A phenylalanine near the end of the target's chain sits at the center of this site, with side chains from two binder helices gathered around it. The target is a DUF2384 domain-containing protein from Microbacteriaceae, and the binder is an 88-residue minibinder. Every structure and binding outcome here is predicted, not measured.

Target sequence: MDVVEYGSWRRAGDEARELTIAQIATRRREVLGVRLVAYIGGEGTTSVVGAWVEGRAVPSADSDARLRTAFHALGILLERWDAVTIQSWFKGMNPLLGDVSPSRFLRERAPEAASDVLVAARFAMIS

Starting binder: SEDEDEEDEEGQSSNKKTAEEILKALEKLLKNGDFLSEEAKEEALEIKKEVAKVIKLIKKNGSDSEEVKKLVKEIIEKVKELLRKIPD

Here is the predicted structure of the unmutated complex.
Amino acid sequence: MDVVEYGSWRRAGDEARELTIAQIATRRREVLGVRLVAYIGGEGTTSVVGAWVEGRAVPSADSDARLRTAFHALGILLERWDAVTIQSWFKGMNPLLGDVSPSRFLRERAPEAASDVLVAARFAMIS
Amino acid sequence: SEDEDEEDEEGQSSNKKTAEEILKALEKLLKNGDFLSEEAKEEALEIKKEVAKVIKLIKKNGSDSEEVKKLVKEIIEKVKELLRKIPD
Repeated sequence: MDVVEYGSWRRAGDEARELTIAQIATRRREVLGVRLVAYIGGEGTTSVVGAWVEGRAVPSADSDARLRTAFHALGILLERWDAVTIQSWFKGMNPLLGDVSPSRFLRERAPEAASDVLVAARFAMIS
Repeated sequence: SEDEDEEDEEGQSSNKKTAEEILKALEKLLKNGDFLSEEAKEEALEIKKEVAKVIKLIKKNGSDSEEVKKLVKEIIEKVKELLRKIPD
């Protein structure tokens, strides 16, 4: 960890890129809750999150990309916010995302566009 | 034919709040911006000037004018572009 603040943000990005979805979900599901994780991943049930955590299933490439973006944003937000505030942020309309919530934005956009959620998370931390 | 009054009230308050939040964020970014390229610093300064003009315009005309709506949208896109350049 080279710099305390940037080290934490860099670690969030590194983890989002390097860890398996099972490892990330094991560490982060309690902050977002299984319903939000399933929703962002594009799934209709929460049982699939358990399968990912246990390594019994692998998300699609698109679901994987969306979830990694969400967990990256989560890692950034955890610098200053608790779980309740973070969940509220994911569910509330965001002007940087065209007045759509971050969770809906992640679910409904192509994964390459979903990275705007990281931009919105960084904005929240420097505001 | 449609109910519009809720949308109008939210739109006006949202634009003013958004502009003020962007100004504050840009001031913090510039204050702590040793990691920014010179180009990014110049972009942040230009956006800050634009936001200051929009805040003055909101005070004069309110946040629901077409001019204000257009400028806020443009500023949002510039801020997103700038923040995308921040390494993670």

That phenylalanine is F123. Each step makes changes to the parent sequence, the best binder so far. Changed residues always belong to the binder, and the residues they touch belong to the target.

We begin with A25V and A40L. A25, in helix 1, rests against the target's F123 and I126, while A40, in helix 2, has no lasting target contact. The pair boosts predicted affinity and enters the parent sequence. V25 keeps both partners and adds S127, and the binder's K28 and D88 pick up I126 and R10, respectively. L40 still has no steady partner, so valine's fuller hydrophobic packing is a plausible cause, though it is not tested alone.

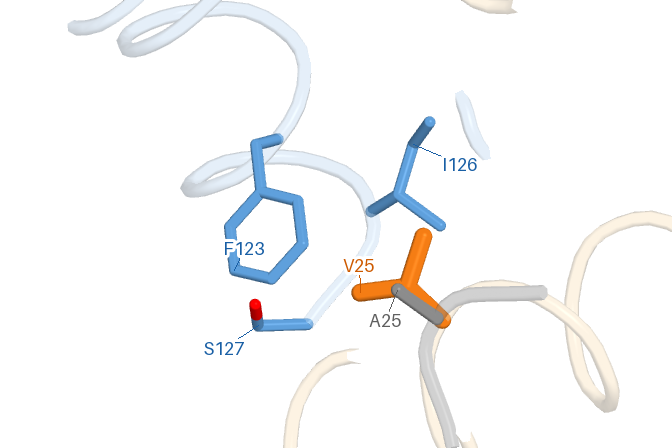
A25V beside target F123, I126 and S127, with the old side chain gray, the new one orange and the target's residues blue. Throughout, dashed lines are the polar contacts of just the one model drawn; some don't hold up in repeat predictions, and the text doesn't count them.

Next come E21M, I22P and D88E. E21 and I22 both lean on F123, and the terminal D88 touches R10 and forms a salt bridge with R122. Following these changes, modelled binding is sharply reduced. M21 spreads onto P95 and L96, but P22 and E88 only graze the target, and the binder's T18 loses P95. Proline, which lacks a backbone hydrogen-bond donor, may disturb helix 1.

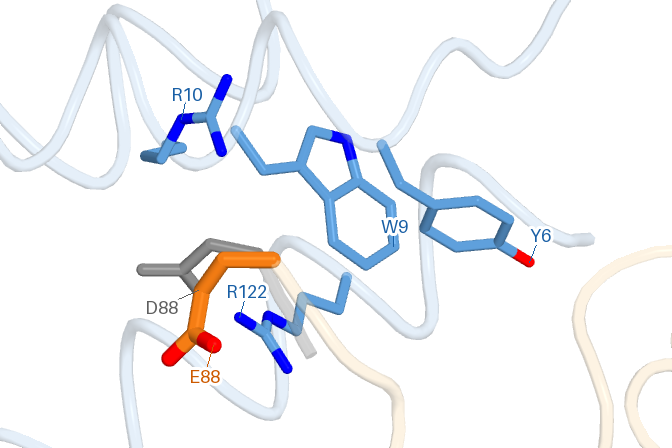
D88E with target Y6, W9, R10 and R122.

The third step combines E21F, L29F and K80Q. E21 touches F123, and L29 touches I126. K80, in helix 3, lies along L96 and V119, hydrogen-bonds to the L96 backbone and pairs with D116. The trio renders the binder far less sticky in the prediction. No reliable complex emerges, so there are no contacts to read, although neutral glutamine could not keep the salt bridge.

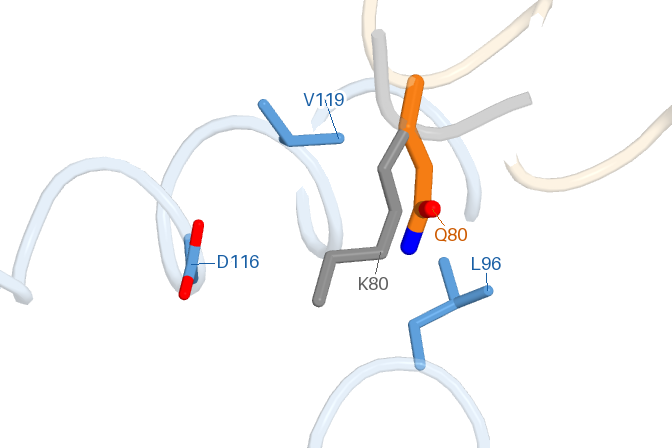
K80Q with target L96, D116 and V119.

E21Y and L83H change two neighbors of F123. L83 also touches V119, and its backbone hydrogen-bonds to R122. The predicted verdict: much worse. Again the binder cannot be placed with confidence. Polar histidine may sit poorly on this greasy patch, but the tyrosine could share the blame.

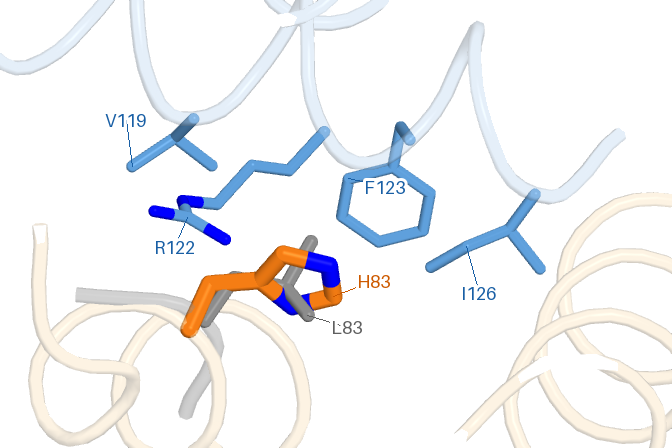
L83H with target V119, R122, F123 and I126.

Then come K28R and D88A. K28 lies against I126 and S127 and hydrogen-bonds to the S127 backbone, while D88 engages R10 and R122. The pair spares predicted affinity, and the parent sequence stays. Arginine reproduces lysine's contacts and A88 still touches R10, though the binder's L29 loses I126. The salt bridge to R122 appears dispensable.

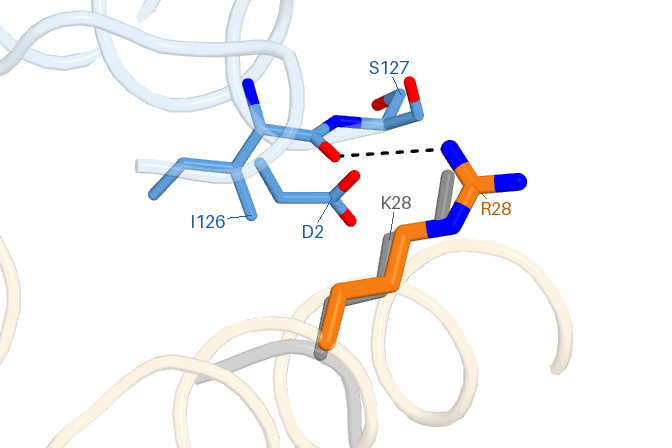
K28R with target D2, I126 and S127.

V25T and F35M replace the valine on F123, I126 and S127 and a loop phenylalanine on Y6. Afterward, computed binding is essentially unaltered, and neither is kept. Both new residues hold the same partners. Threonine is branched like valine, suggesting that shape matters at position 25.

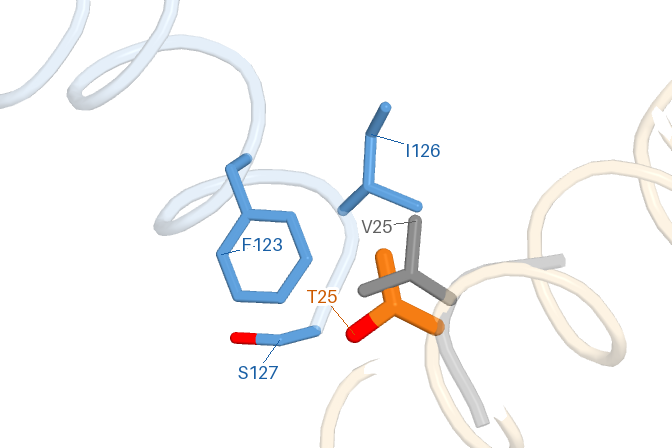
V25T with target F123, I126 and S127.

The seventh step makes K28T, F35W and R84L. K28 holds I126 and S127, F35 meets Y6, and R84 touches V119 while forming a salt bridge with D116. Together they leave the binder less sticky in the model. T28 keeps only I126, W35 has no steady partner, and L84 keeps only V119. Any of those losses could matter.

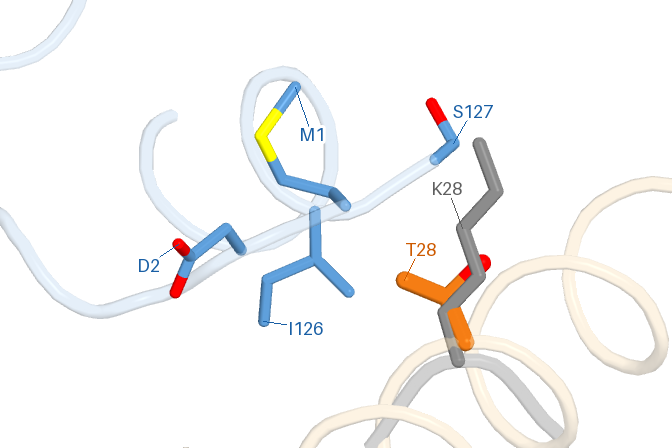
K28T with target M1, D2, I126 and S127.

K80R and D88Y alter the lysine on L96, V119 and D116 and the aspartate on R10 and R122. The computed verdict: worsened. R80 preserves lysine's interactions, and Y88 covers Y6, W9 and R10. Its backbone hydrogen-bonds to R122, while the binder's I86 loses such a bond. These contacts do not clearly explain the decline.

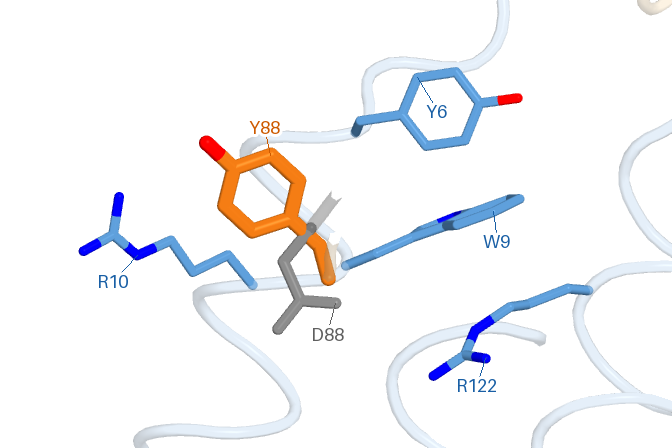
D88Y with target Y6, W9, R10 and R122.

Now K28R is paired with F35Q, changing the lysine on I126 and S127 and the ring on Y6. The changes leave expected affinity about level and are set aside. R28 hydrogen-bonds to the I126 and S127 backbones but approaches the target's R80, a like charge that may offset any gain. Q35 still touches Y6, so that contact seems not to need a ring.

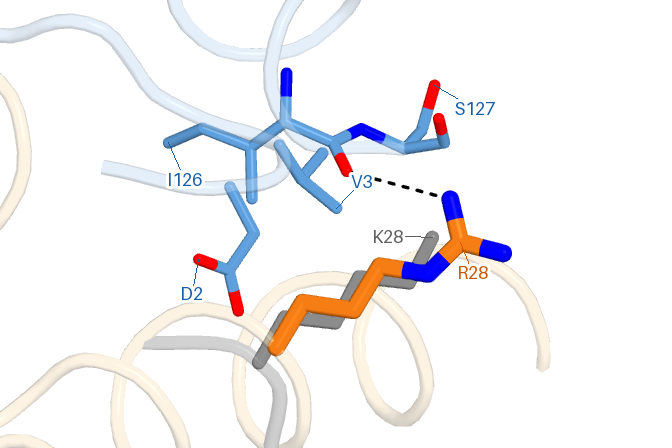
K28R with target D2, V3, I126 and S127.

The tenth step brings F35Q, A44G and L83I. F35 sits on Y6, A44 in helix 2 has no regular target partner, and L83 rests on V119 and F123. With these changes, predicted binding is enhanced, and all three join the parent sequence. I83 keeps leucine's contacts and also presses against R122 and I126, and the binder's R84 gains a hydrogen bond to S115. Q35 stays on Y6, and G44 remains unengaged. Isoleucine, branching closer to the backbone, may fit the patch better, though its share cannot be separated.

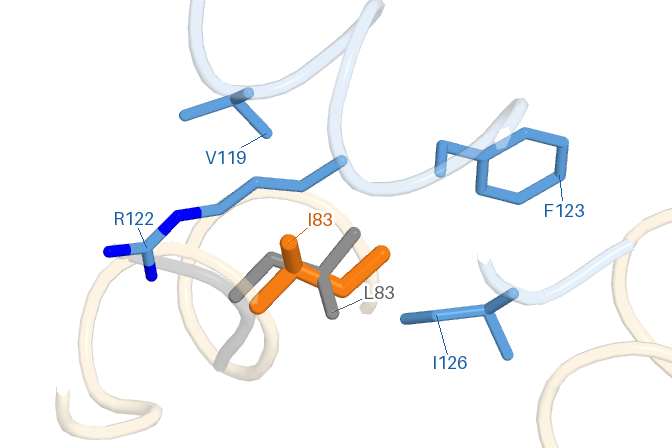
L83I with target V119, R122, F123 and I126.

On this new parent sequence, K28R and L29F replace the lysine on I126 and S127 and a leucine now touching M1 and I126. They render the modelled binder no more or less sticky, and neither is kept. R28 hydrogen-bonds to the I126 backbone, again near the target's R80. F29 merely brushes I126, hinting that leucine's packing there contributes little.

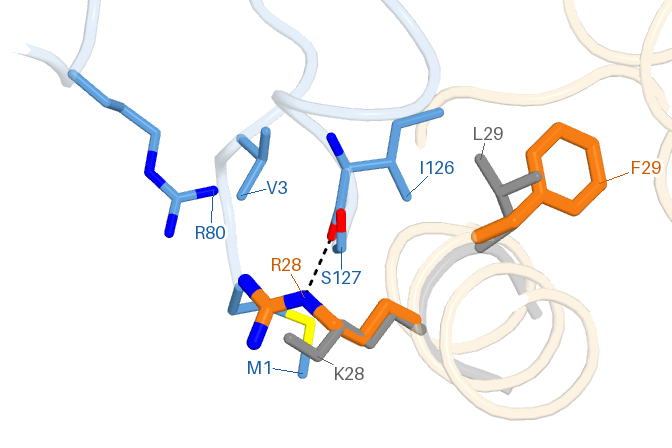
K28R and L29F with target M1, V3, R80, I126 and S127.

V25A, L29F and V79I follow. V25 covers F123, I126 and S127, L29 meets M1 and I126, and V79 in helix 3 just skims F123. The predicted verdict: greatly worsened. I79 settles onto F123, but positions 25, 28 and 29 all lose I126, and contacts with Y6 and S115 also go. Since L29F was just tolerated, shrinking residue 25 is a likely contributor, consistent with the first step, though V79I may matter too.

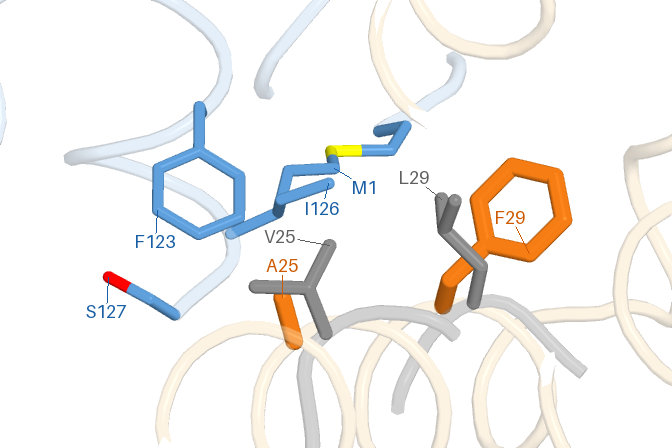
V25A and L29F with target M1, F123, I126 and S127.

Next are I76Y, P87F and D88M. I76 in helix 3 rests on L96, while in the tail P87 grazes Y6, W9 and R122 and D88 touches R10. The set severely compromises predicted affinity. Y76 adds P95, F87 lies against Y6, W9, R122 and I126, and M88 moves to L118. Meanwhile the binder's I83 loses I126 and its hydrogen bond to R122, and I86 loses W9. The added bulk may displace better contacts.

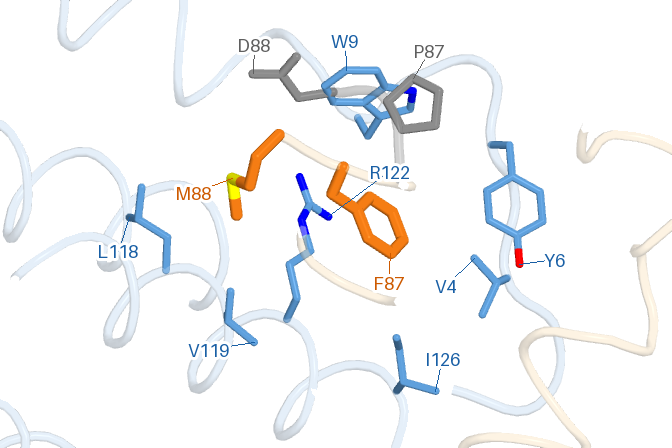
D88M and P87F, with the old binder laid onto the new pose, near target Y6, W9, L118, R122 and I126.

I76Y is then tried with N32Y, replacing the isoleucine on L96 and a loop asparagine on M1. Following both changes, computed binding is strongly reduced. Y76 again touches P95 and L96, while Y32 finds no stable partner. Two poor results now share I76Y, suggesting that tyrosine is too large here, although it never appears alone.

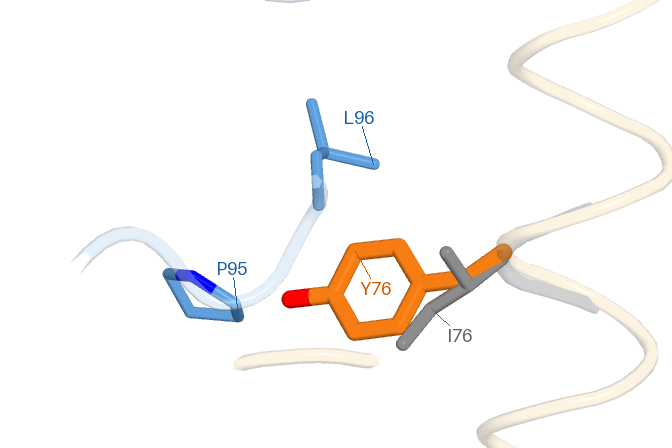
I76Y with target P95 and L96.

E21R and K28P both fall in helix 1, where E21 meets F123 and K28 holds I126 and S127. They make the binder less sticky in the prediction. R21 stays on F123, but P28 loses S127 and scarcely reaches I126. The binder's I83 also loses I126, and R84 loses S115. Proline cannot supply lysine's hydrogen bond and may distort the helix.

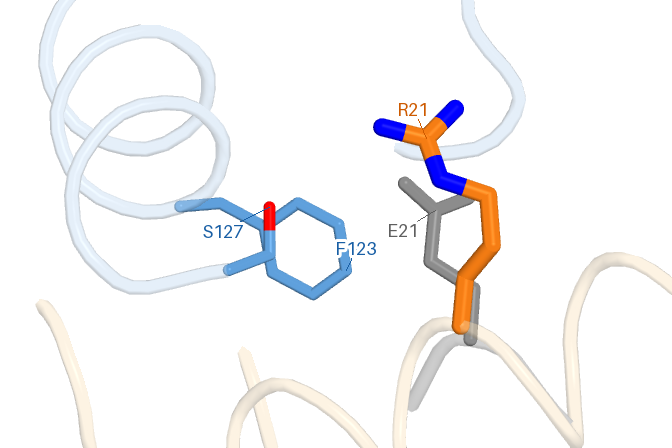
E21R with target F123 and S127.

E21L and K28R revisit those two positions, one on F123 and the other on I126 and S127. The modelled verdict: steady, so the parent sequence stands. L21 touches F123, and R28 keeps the bond to the S127 backbone despite the target's nearby R80. Position 21 apparently needs no negative charge.

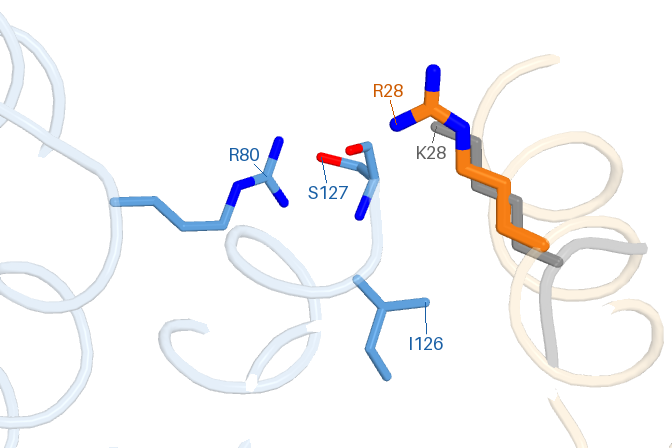
K28R with target R80, I126 and S127.

E21K and Q35R put positive charges where glutamate meets F123 and glutamine meets Y6. The pair spares expected affinity and is not carried forward. Both contacts persist, probably because long side chains can lay their carbon stems against a ring whatever their charge.

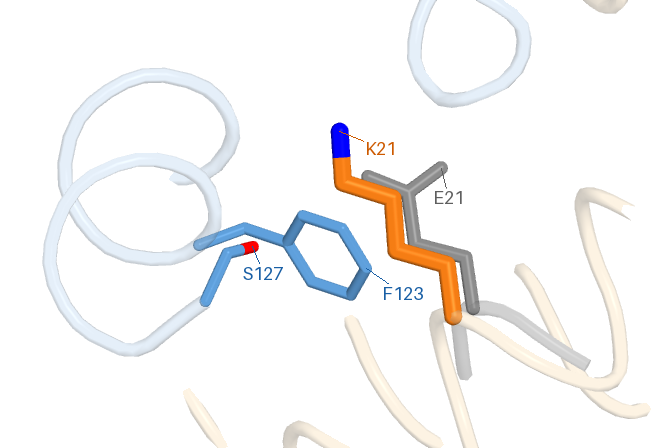
E21K with target F123 and S127.

E21Y and L29I change the glutamate on F123 and the leucine on M1 and I126. With these in place, predicted binding is reduced. Y21 keeps F123 and hydrogen-bonds to S127, while I29 keeps I126, loses M1 and makes a backbone hydrogen bond to Y6. The neighboring binder loop gains contacts with V4 and Y6, but R84 loses S115. The contacts offer no clear explanation.

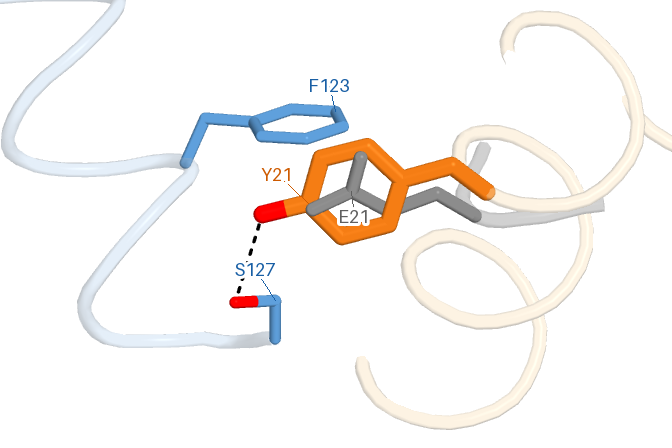
E21Y with target F123 and S127.

The best design is the parent sequence from the tenth step. It carries A25V, F35Q, A40L, A44G and L83I, and is predicted to bind far better than the start, with a confidently modelled interface.

Final binder: SEDEDEEDEEGQSSNKKTAEEILKVLEKLLKNGDQLSEELKEEGLEIKKEVAKVIKLIKKNGSDSEEVKKLVKEIIEKVKELIRKIPD

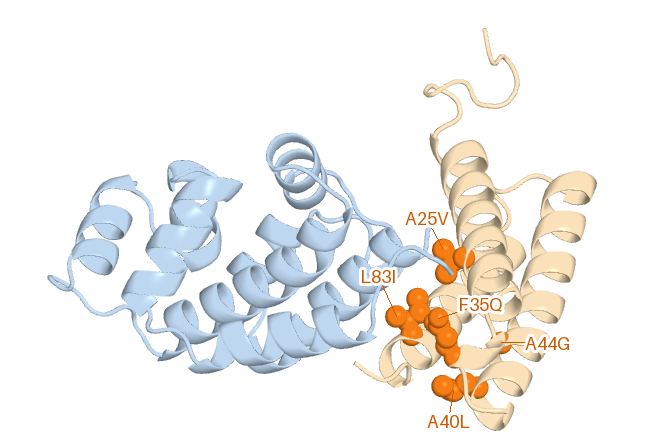
The final complex, with the target pale blue, the binder pale orange and side chains that differ from the start as orange spheres.

So what does this target want? The predictions favor compact, branched side chains on its V119, F123 and I126 patch: valine or threonine at binder position 25 and isoleucine at 83, supported by I22 on F123 and I76 on L96. Around that core, they favor keeping long, positive side chains, with lysine or arginine at 28 reaching the target's terminal backbone, and K80 and R84 pairing with D116. Binder positions 21 and 35 accept several flexible side chains, charged or not.

The warnings all come from combined changes, so they are tentative. The predictions disfavor proline in helix 1, alanine at 25, histidine at 83, giving up either salt bridge to D116, and aromatic residues at 21, 76 or the binder's tail, even when those rings touch more of the target.